Substitutions in a nanobody modeled against a DUF5655 domain-containing protein

The starting design was a nanobody (VHH) of 115 residues, modeled against a DUF5655 domain-containing protein. All structures here were computed, so every effect on binding is a prediction rather than a measurement.

Target sequence: MERAKVLSDIAVKVWEAPKLEKEVLDLYRPNSKGKANYTIDDYPFLSPKSSSYVKEIRKLFDALRKEVLAIDEVVVEEHLKRYIAFKAETNFVDVVPQSKRLRLSLNMPFTEIHDPKEMCEDVSNVGRWGNGDVEIGFSDIKELPYIMNLIRQSFERQMTNEDEE

Starting nanobody: QVQLQESGGGLVQAGGSLRLSCAASGSISRNSWMTWYRQAPGKQREWVATMKNDGSTEYASSVEGRFTLSRDNAKNTVYLQMNSLKPEDTAVYYCNLDRLRGEYWGQGTQVTVSS

Modelled complex:
């Protein structure tokens, strides 16, 4: 093991460990009401009451939410421990709020998505939160039309698979 | 499991220049942000400069006009060109990579600016 790698791992643990451990534990804890339903206020980056609140990320989420719910009347929003899901029959897009972006997971194979700007990442071979093999970051409101095109592909694929049954 | 390695620090006279490098062991994706921070002894960590996923850059007011970010995608490396260095730029400089799958820190590289 190279000395630089060992020293880097030690420095991160010393400098960031108490903060990172607490933030990670807070993400995985049930809320103070036990296994009660989650709400938008349970996501630290989206909640104005949280010390980790990021106003710009909340603005991105509110804009995204409006567009996704408008895709079809069957679409419902569900708040889960680690992510926010938008569902028709099942999840077609999952949202993980982060400090610099919304991480989106699309429930479709990476080989099936039409992504001419090559903004999506193939995560079929890595661990992930949420469903699907496609991930992308949404970090600027100007990206919203393109992001929505990708999300609609996931929605339409789910509805097409239902028809094939 | 991305590892970051900073390099290019050292001792330089005031008014001089240094170029810091942050090399990533894996691909830097279009969804990644690269940020330089610095920390002088006894002081809080200070944000210096960020390169966003679209390549746009932002700088702290204390360094704007003197420091410039760039990147070499073939080498998975981001650079911080530091010109017109001042004694108050003396610090350990840390590279941070914020990806969809996690946030990674380098070990730091010392920059010392003598008068």
């Amino acid at each position: 093991m190279e000395r630089a790698k060992v020293l880097s791992d030690i420095a991160v643990k010393v400098w960031e460990a108490p903060k990172l451990e607490k933030e990670v534990l807070d993400l995985y804890r049930p809320n103070s009401k036990g296994k009660a339903n989650y709400t938008i206020d349970d996501y630290p980056f989206l909640s104005p009451k949280s010390s980790s609140y990021v106003k710009e990320i909340r603005k991105l989420f509110d804009a995204l939410r409006k567009e996704v719910l408008a895709i079809d009347e069957v679409v419902v929003e569900e708040h889960l421990k680690r992510y926010i899901a938008f569902k028709a029959e099942t999840n077609f897009v999952d949202v993980v709020p982060q400090s610099k972006r919304l991480r989106l997971s699309l429930n479709m194979p990476f080989t099936e998505i039409h992504d001419p700007k090559e903004m999506c990442e193939d995560v079929s071979n890595v661990g992930r939160w949420g469903n699907g093999d496609v991930e992308i970051g949404f970090s600027d409101i100007k990206e919203l039309p393109y992001i929505m095109n990708l999300i609609r592909q996931s929605f339409e694929r789910q509805m097409t698979n239902e028809d094939e049954e | 499991q991305v590892q970051l390695q900073e390099s290019g620090g050292g001792l330089v006279q005031a008014g001089g220049s240094l170029r810091l490098s942050c090399a990533a062991s894996g691909s830097i994706s279009r969804n990644s942000w690269m940020t330089w921070y610095r920390q002088a002894p006894g002081k809080q960590r200070e944000w210096v400069a960020t390169m966003k996923n679209d390549g746009s850059t932002e700088y702290a007011s204390s360094v704007e006009g003197r420091f410039t970010l760039s990147r070499d995608n073939a080498k998975n490396t981001v650079y911080l060109q530091m010109n017109s260095l001042k004694p108050e730029d003396t610090a350990v400089y840390y590279c941070n990579l914020d990806r969809l799958r996690g946030e990674y820190w380098g070990q730091g590289t010392q920059v010392t600016v003598s008068s």

Residues are numbered sequentially along each chain, not by an antibody scheme. The nanobody's CDR3 lay along the target's stretch from Gln98 to Arg103. There binder Asp98 formed salt bridges with target Lys100 and Arg101, binder Leu100 packed among target Arg101, Arg103, Glu121, Glu135 and Ile136, and the binder's own Arg101 paired with target Glu135. In CDR1, Ser29 and Asn31 hydrogen-bonded to target Glu121, and Trp33 rested on target Lys100. Asn53 in CDR2 bonded to target Ser139, while framework residues Arg45 and Trp105 touched target Trp15.

Each variant was built from, and compared with, the best design up to that point, called the parent sequence. All substitutions are in the binder.

1. The variant carrying N31Y, N53H, L100D and R101D ranked far lower than the parent sequence. It had no reliable pose, so only the old contacts offer clues. Aspartates replaced a well-packed leucine and a salt-bridging arginine, both beside target Glu135, where negative charge would probably be repelled. The hydrogen-bonding asparagines in CDR1 and CDR2 changed too, so no single cause can be assigned.

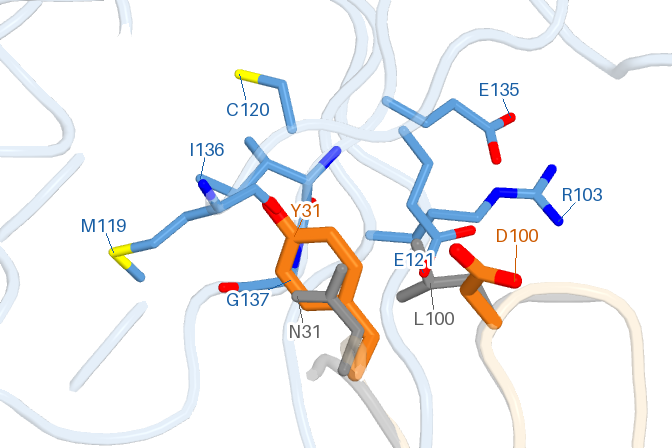
L100D and N31Y overlaid on the parent's pose near target Glu121, Glu135 and Ile136, with old side chains gray, new ones orange and target residues blue. The close-ups each come from a single predicted structure, whose polar contacts are dashed; the text counts only contacts that most of the models share.

2. With N31A, W33Y and D98E, the design came out far behind in the prediction, and the model could not place it confidently. Alanine lacks the amide with which Asn31 had bonded to target Glu121 and the backbone of Met119 and Gly137. Tyr33 remained aromatic and Glu98 acidic, but their different shapes may also have disturbed the fit around target Lys100.

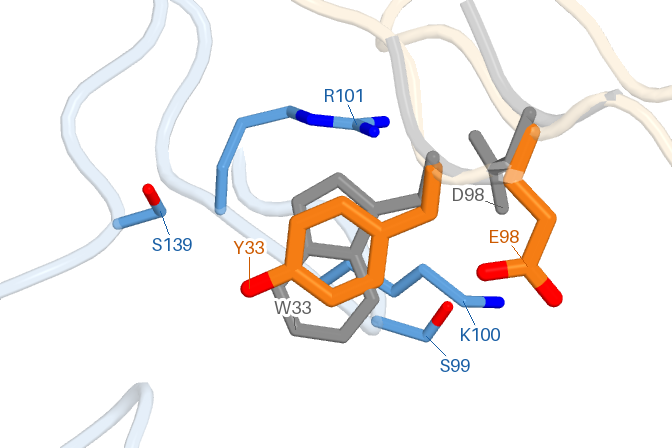
D98E and W33Y overlaid on the parent's pose beside target Lys100, Arg101 and Ser139.

3. Combining S32A, D54T, T57L and R99G gave a variant that ranked higher. Binder positions 32, 54 and 57 had no lasting contact with the target before or after. Gly99 in CDR3 kept the backbone hydrogen bond to target Arg101, so that bond did not need the arginine side chain. The pose shifted, and binder Arg30 gained a backbone hydrogen bond to target Glu121. Removing a positive charge near a basic stretch of the target may have helped, although no substitution was isolated. All four were carried into the new parent sequence.

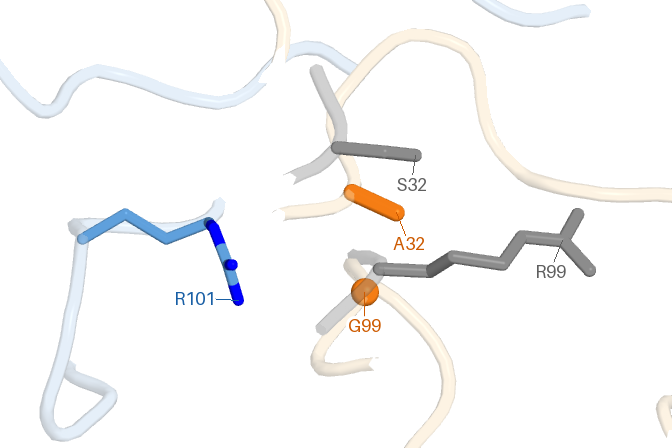
R99G and S32A, shown with target Arg101.

4. N31K alone was far inferior by the score and left no dependable pose. In CDR1, Asn31 had hydrogen-bonded to target Glu121 and to the backbone of Met119 and Gly137. Lysine might seem a natural partner for a glutamate, but it is longer and its side chain can only donate hydrogen bonds. The site appears to need the compact amide, which both donates and accepts.

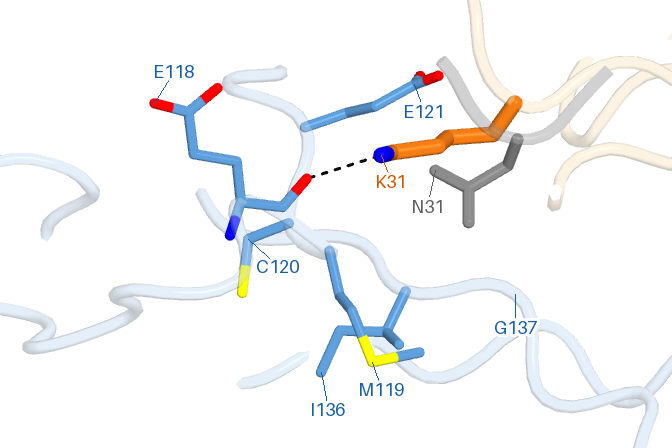
N31K beside target Met119, Glu121 and Gly137.

5. S29T, G99D, L100K and R101F together ranked far lower, with no convincing placement on the target. Phenylalanine could not reproduce binder Arg101's salt bridge with target Glu135, and Lys100 put a charge where leucine had packed against target Ile136 and Arg103. Either seems a likelier cause than Thr29, which retained a hydroxyl, but the effects could not be separated.

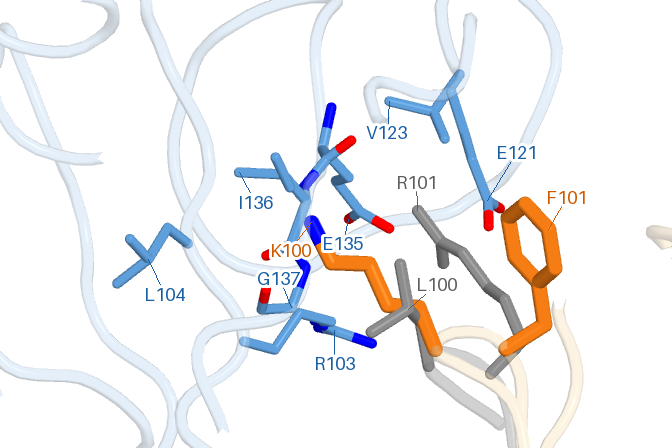
L100K and R101F overlaid on the parent's pose near target Arg103, Glu135 and Ile136.

6. The variant with R30H, D98N, G99A and L100Q came out far behind. In a shifted pose, neutral Asn98 still hydrogen-bonded to target Arg101 but lost the salt bridges to it and to Lys100. Gln100 gave up leucine's packing for hydrogen bonds to target Glu135 and Gly137, and Ala99 only grazed target Arg101. In CDR1, His30 moved from target Glu118 toward Met119, while Asn31 lost hydrogen bonds to Met119 and Glu121. The new polar contacts apparently could not make up for the charge pairing and packing they replaced.

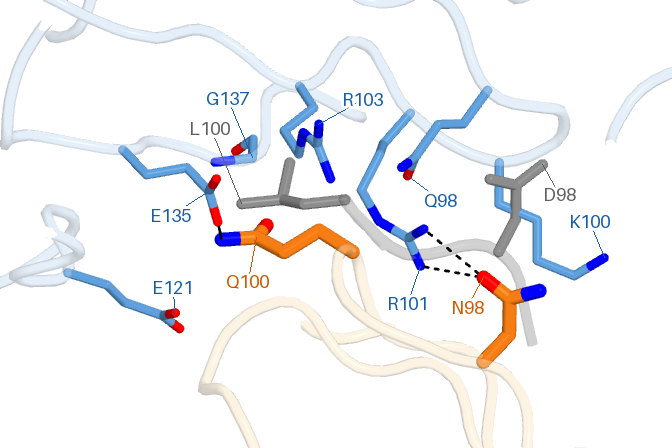
L100Q and D98N among target Lys100, Arg101, Arg103 and Glu135.

7. W33F on its own was superior by the score and entered the parent sequence. Phenylalanine packed on target Lys100 and Ser139, just as tryptophan had in the parent, so the contacts do not explain the gain. The pose did shift, and the smaller ring may have let CDR1 settle more comfortably against the lysine's hydrocarbon stem.

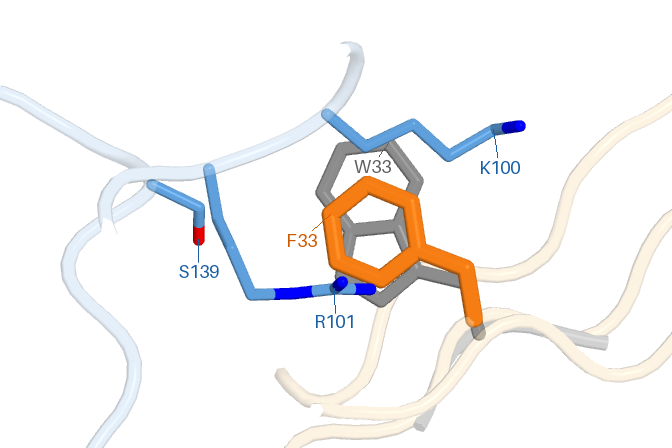
W33F beside target Lys100, Arg101 and Ser139.

8. Introducing S29P, N31S, F33R and G99N made the design rank far lower, and its position on the target became uncertain. Proline removed the hydroxyl of Ser29, a hydrogen-bond partner of target Glu121, and serine was probably too short to span Asn31's partners. Arg33 also brought positive charge to a spot beside target Lys100. Any of these could have contributed.

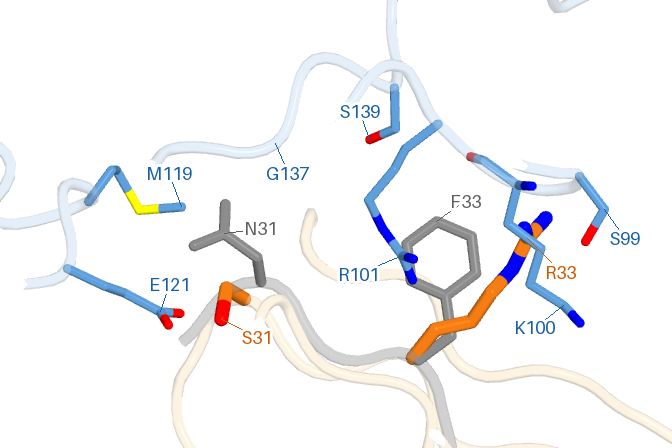
N31S and F33R overlaid on the parent's pose near target Lys100, Met119 and Glu121.

9. M34V, S56A and E103D left the ranking about unchanged. None of these binder positions touched the target consistently, with either side chain. As the pose shifted, binder Arg30 exchanged hydrogen bonds with target Glu118 and Glu121 for one to the Lys117 backbone. Binder Asn53 gained bonds to target Ser139 and Glu143, while Leu100 lost its packing on target Arg101. Gains and losses seem to have balanced, and the parent sequence stayed.

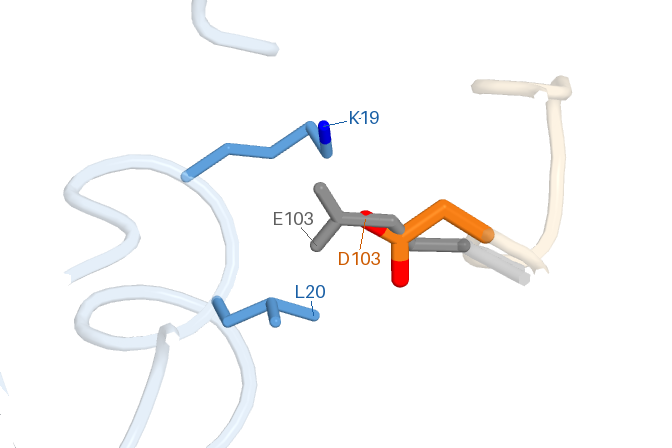
E103D near target Lys19 and Leu20, with the parent overlaid on the variant's pose.

10. A variant containing R30Y, F33W and G99I was inferior by the score. Tyr30 lost arginine's contacts with target Glu118 and Glu121, instead packing on Met119 and bonding to Glu143. Trp33 touched target Lys100 but not Ser139, and Ile99 preserved the backbone bond to target Arg101. The return to tryptophan undid an earlier gain and plausibly accounts for part of the decline.

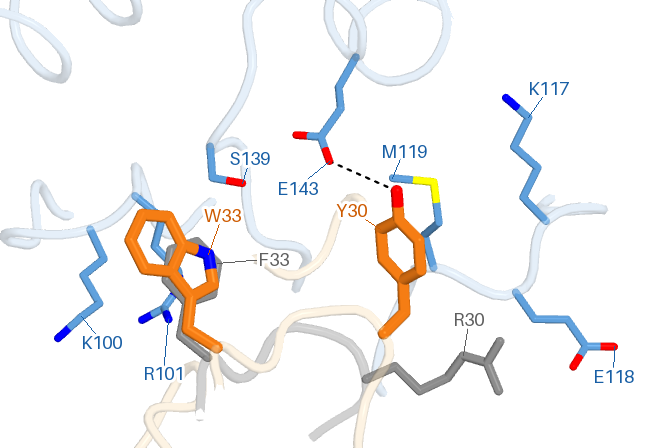
R30Y and F33W with target Lys100, Glu118, Met119, Ser139 and Glu143.

11. The single substitution G99F came out far behind in the prediction. The pose moved, and Phe99 merely brushed target Arg101, losing glycine's backbone hydrogen bond. A new bond from binder Asn96 to target Lys100 did not compensate. Size alone is an incomplete explanation, since arginine and isoleucine had kept the backbone bond while the alanine variant had not. What probably mattered was how the CDR3 backbone lay against the target.

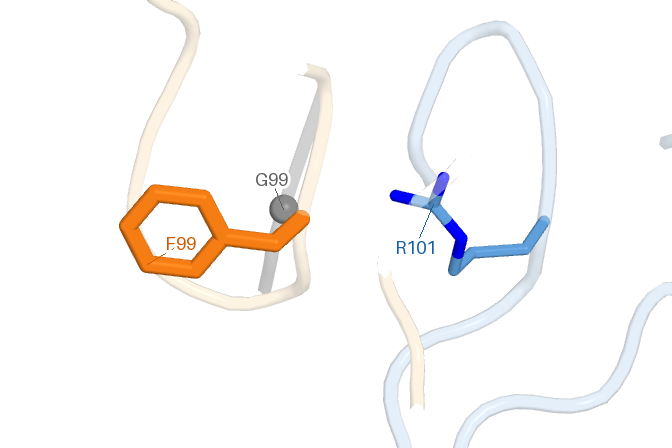
G99F beside target Arg101, with the parent overlaid on the variant's pose.

12. With S29N, R30F, F33Y and D98S, the design ranked far lower and yielded no trustworthy pose. Serine removed the charge that had paired binder Asp98 with target Lys100 and Arg101, a likely cost. The other substitutions altered CDR1 where it met target Glu118, Glu121 and Lys100, so they may share responsibility.

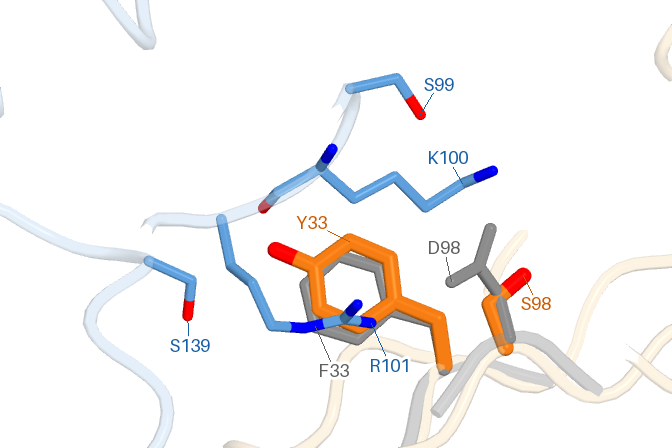
D98S and F33Y overlaid on the parent's pose near target Lys100, Arg101 and Ser139.

13. E103D by itself came out roughly level with the parent sequence and was not kept. Neither acid at this CDR3 position made steady contact with the target. Shortening a side chain outside the interface while preserving its charge would be expected to matter little.

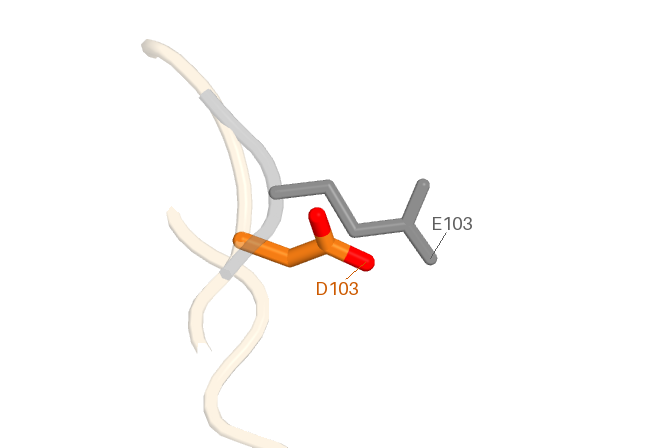
E103D, with no target residue close enough to be drawn.

14. The combination of M34V, N53P and S56A came out ahead, and all three joined the parent sequence. Val34 and Ala56 stayed clear of the target. In CDR2, Asn53 had lightly touched target Met119 and Ser139, and Pro53 grazed only Ser139. The pose shifted so that binder Thr54 packed on target Glu143, while Arg30 traded its bonds with target Glu118 and Glu121 for one to the Lys117 backbone. M34V and S56A had brought no gain in variant 9, which hints that proline helped by stiffening CDR2, but it was never tested alone.

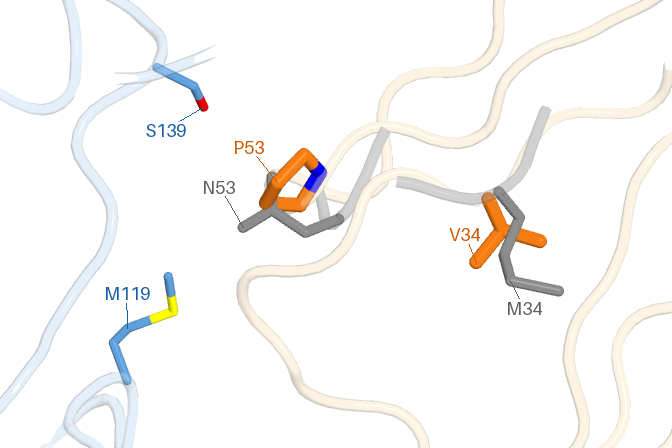
N53P and M34V, shown with target Met119 and Ser139.

15. R30I, N31H and D98A proved far inferior by the score, and no pose could be assigned with confidence. Alanine removed the acid facing target Lys100 and Arg101, and isoleucine offered no side-chain donor for the target's Lys117 backbone. Histidine can hydrogen-bond, but its ring may not have fitted where Asn31 nestled against target Ile136.

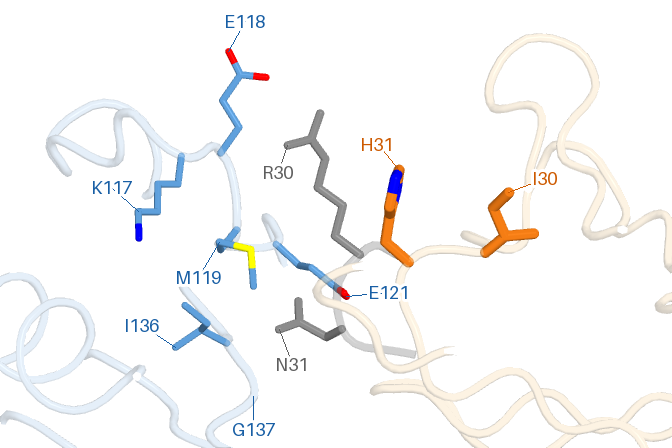
N31H and R30I overlaid on the parent's pose near target Lys117, Met119, Glu121 and Ile136.

16. F33I, N96T and G99S ranked about even with the parent sequence, which was retained. Ile33 packed on target Lys100 and Arg101 rather than Lys100 and Ser139, suggesting that a nonaromatic hydrophobic residue could serve here. Ser99 kept the backbone bond to target Arg101, and Thr96 lost a faint contact with target Lys100. In the shifted pose, binder Tyr37 bonded to target Lys100 and binder Lys52 reached target Ser139 and Asp140, without net benefit.

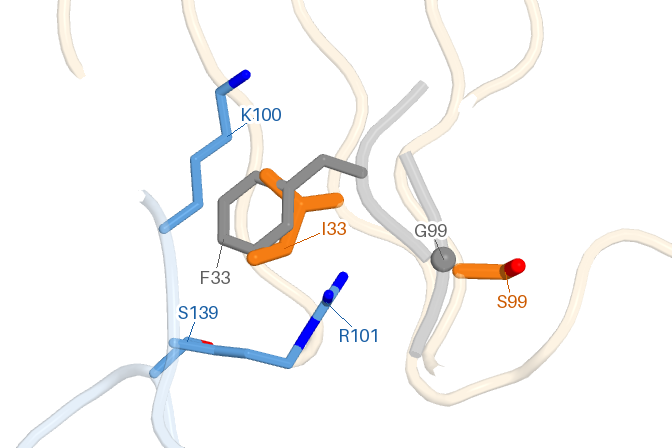
F33I and G99S beside target Lys100, Arg101 and Ser139.

17. The variant bearing N31W, F33E, T35Q and R101Q came out far behind, with no credible pose. Tryptophan was probably too large for the site Asn31 had occupied, and glutamine could not sustain binder Arg101's salt bridge with target Glu135. Glu33 might have paired with target Lys100 but sacrificed the ring that packed there. Thr35 had made no stable target contact.

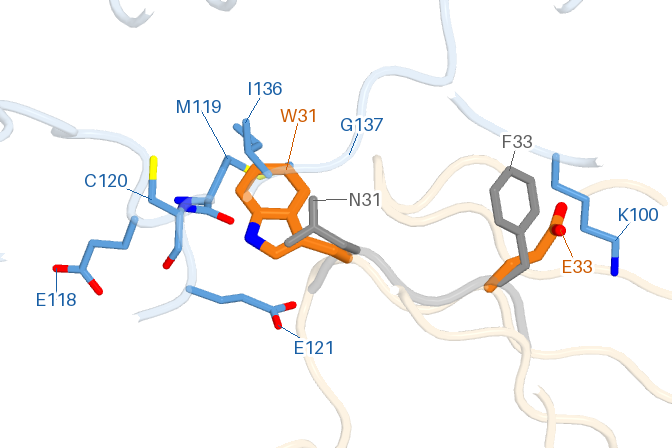
N31W and F33E overlaid on the parent's pose near target Lys100, Met119, Glu121 and Ile136.

The best design overall was variant 14, which ranked far higher than the start and had a confidently predicted interface. It carried S32A, W33F, M34V, N53P, D54T, S56A, T57L and R99G.

Final nanobody: QVQLQESGGGLVQAGGSLRLSCAASGSISRNAFVTWYRQAPGKQREWVATMKPTGALEYASSVEGRFTLSRDNAKNTVYLQMNSLKPEDTAVYYCNLDGLRGEYWGQGTQVTVSS

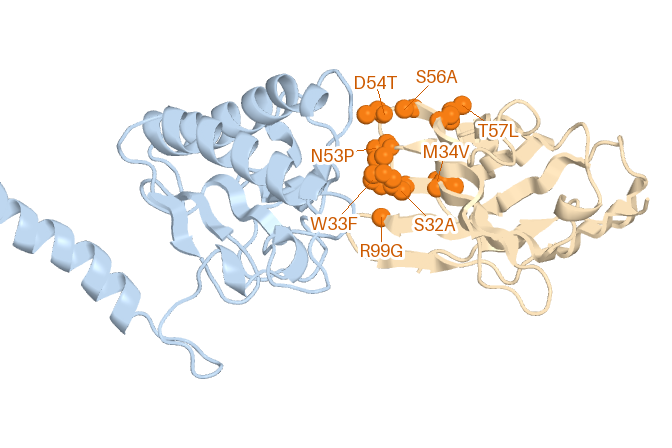
The whole final complex, with the target pale blue, the binder pale orange and side chains that differ from the start as orange spheres.

Against this target, the predictions favor a small amide at binder position 31, bonding to target Glu121 and the backbone of Met119 and Gly137, with Ser29 also meeting Glu121. In CDR3 they favor aspartate at 98 facing target Lys100 and Arg101, leucine at 100 packing by target Arg103 and Ile136, and arginine at 101 pairing with target Glu135. Every variant that altered one of these positions ranked far lower, although only position 31 was tested alone.

Around that core, the predictions favor a medium-sized hydrophobic side chain at binder position 33, with phenylalanine ahead of tryptophan. Position 99 should preserve the backbone bond to target Arg101, as glycine and serine did, and the best design had proline at 53 with Thr54 resting on target Glu143. The predictions argue against lysine at 31 and phenylalanine at 99 and, less directly, against charge at 33, polar residues at 100 and loss of the salt bridges at 98 and 101.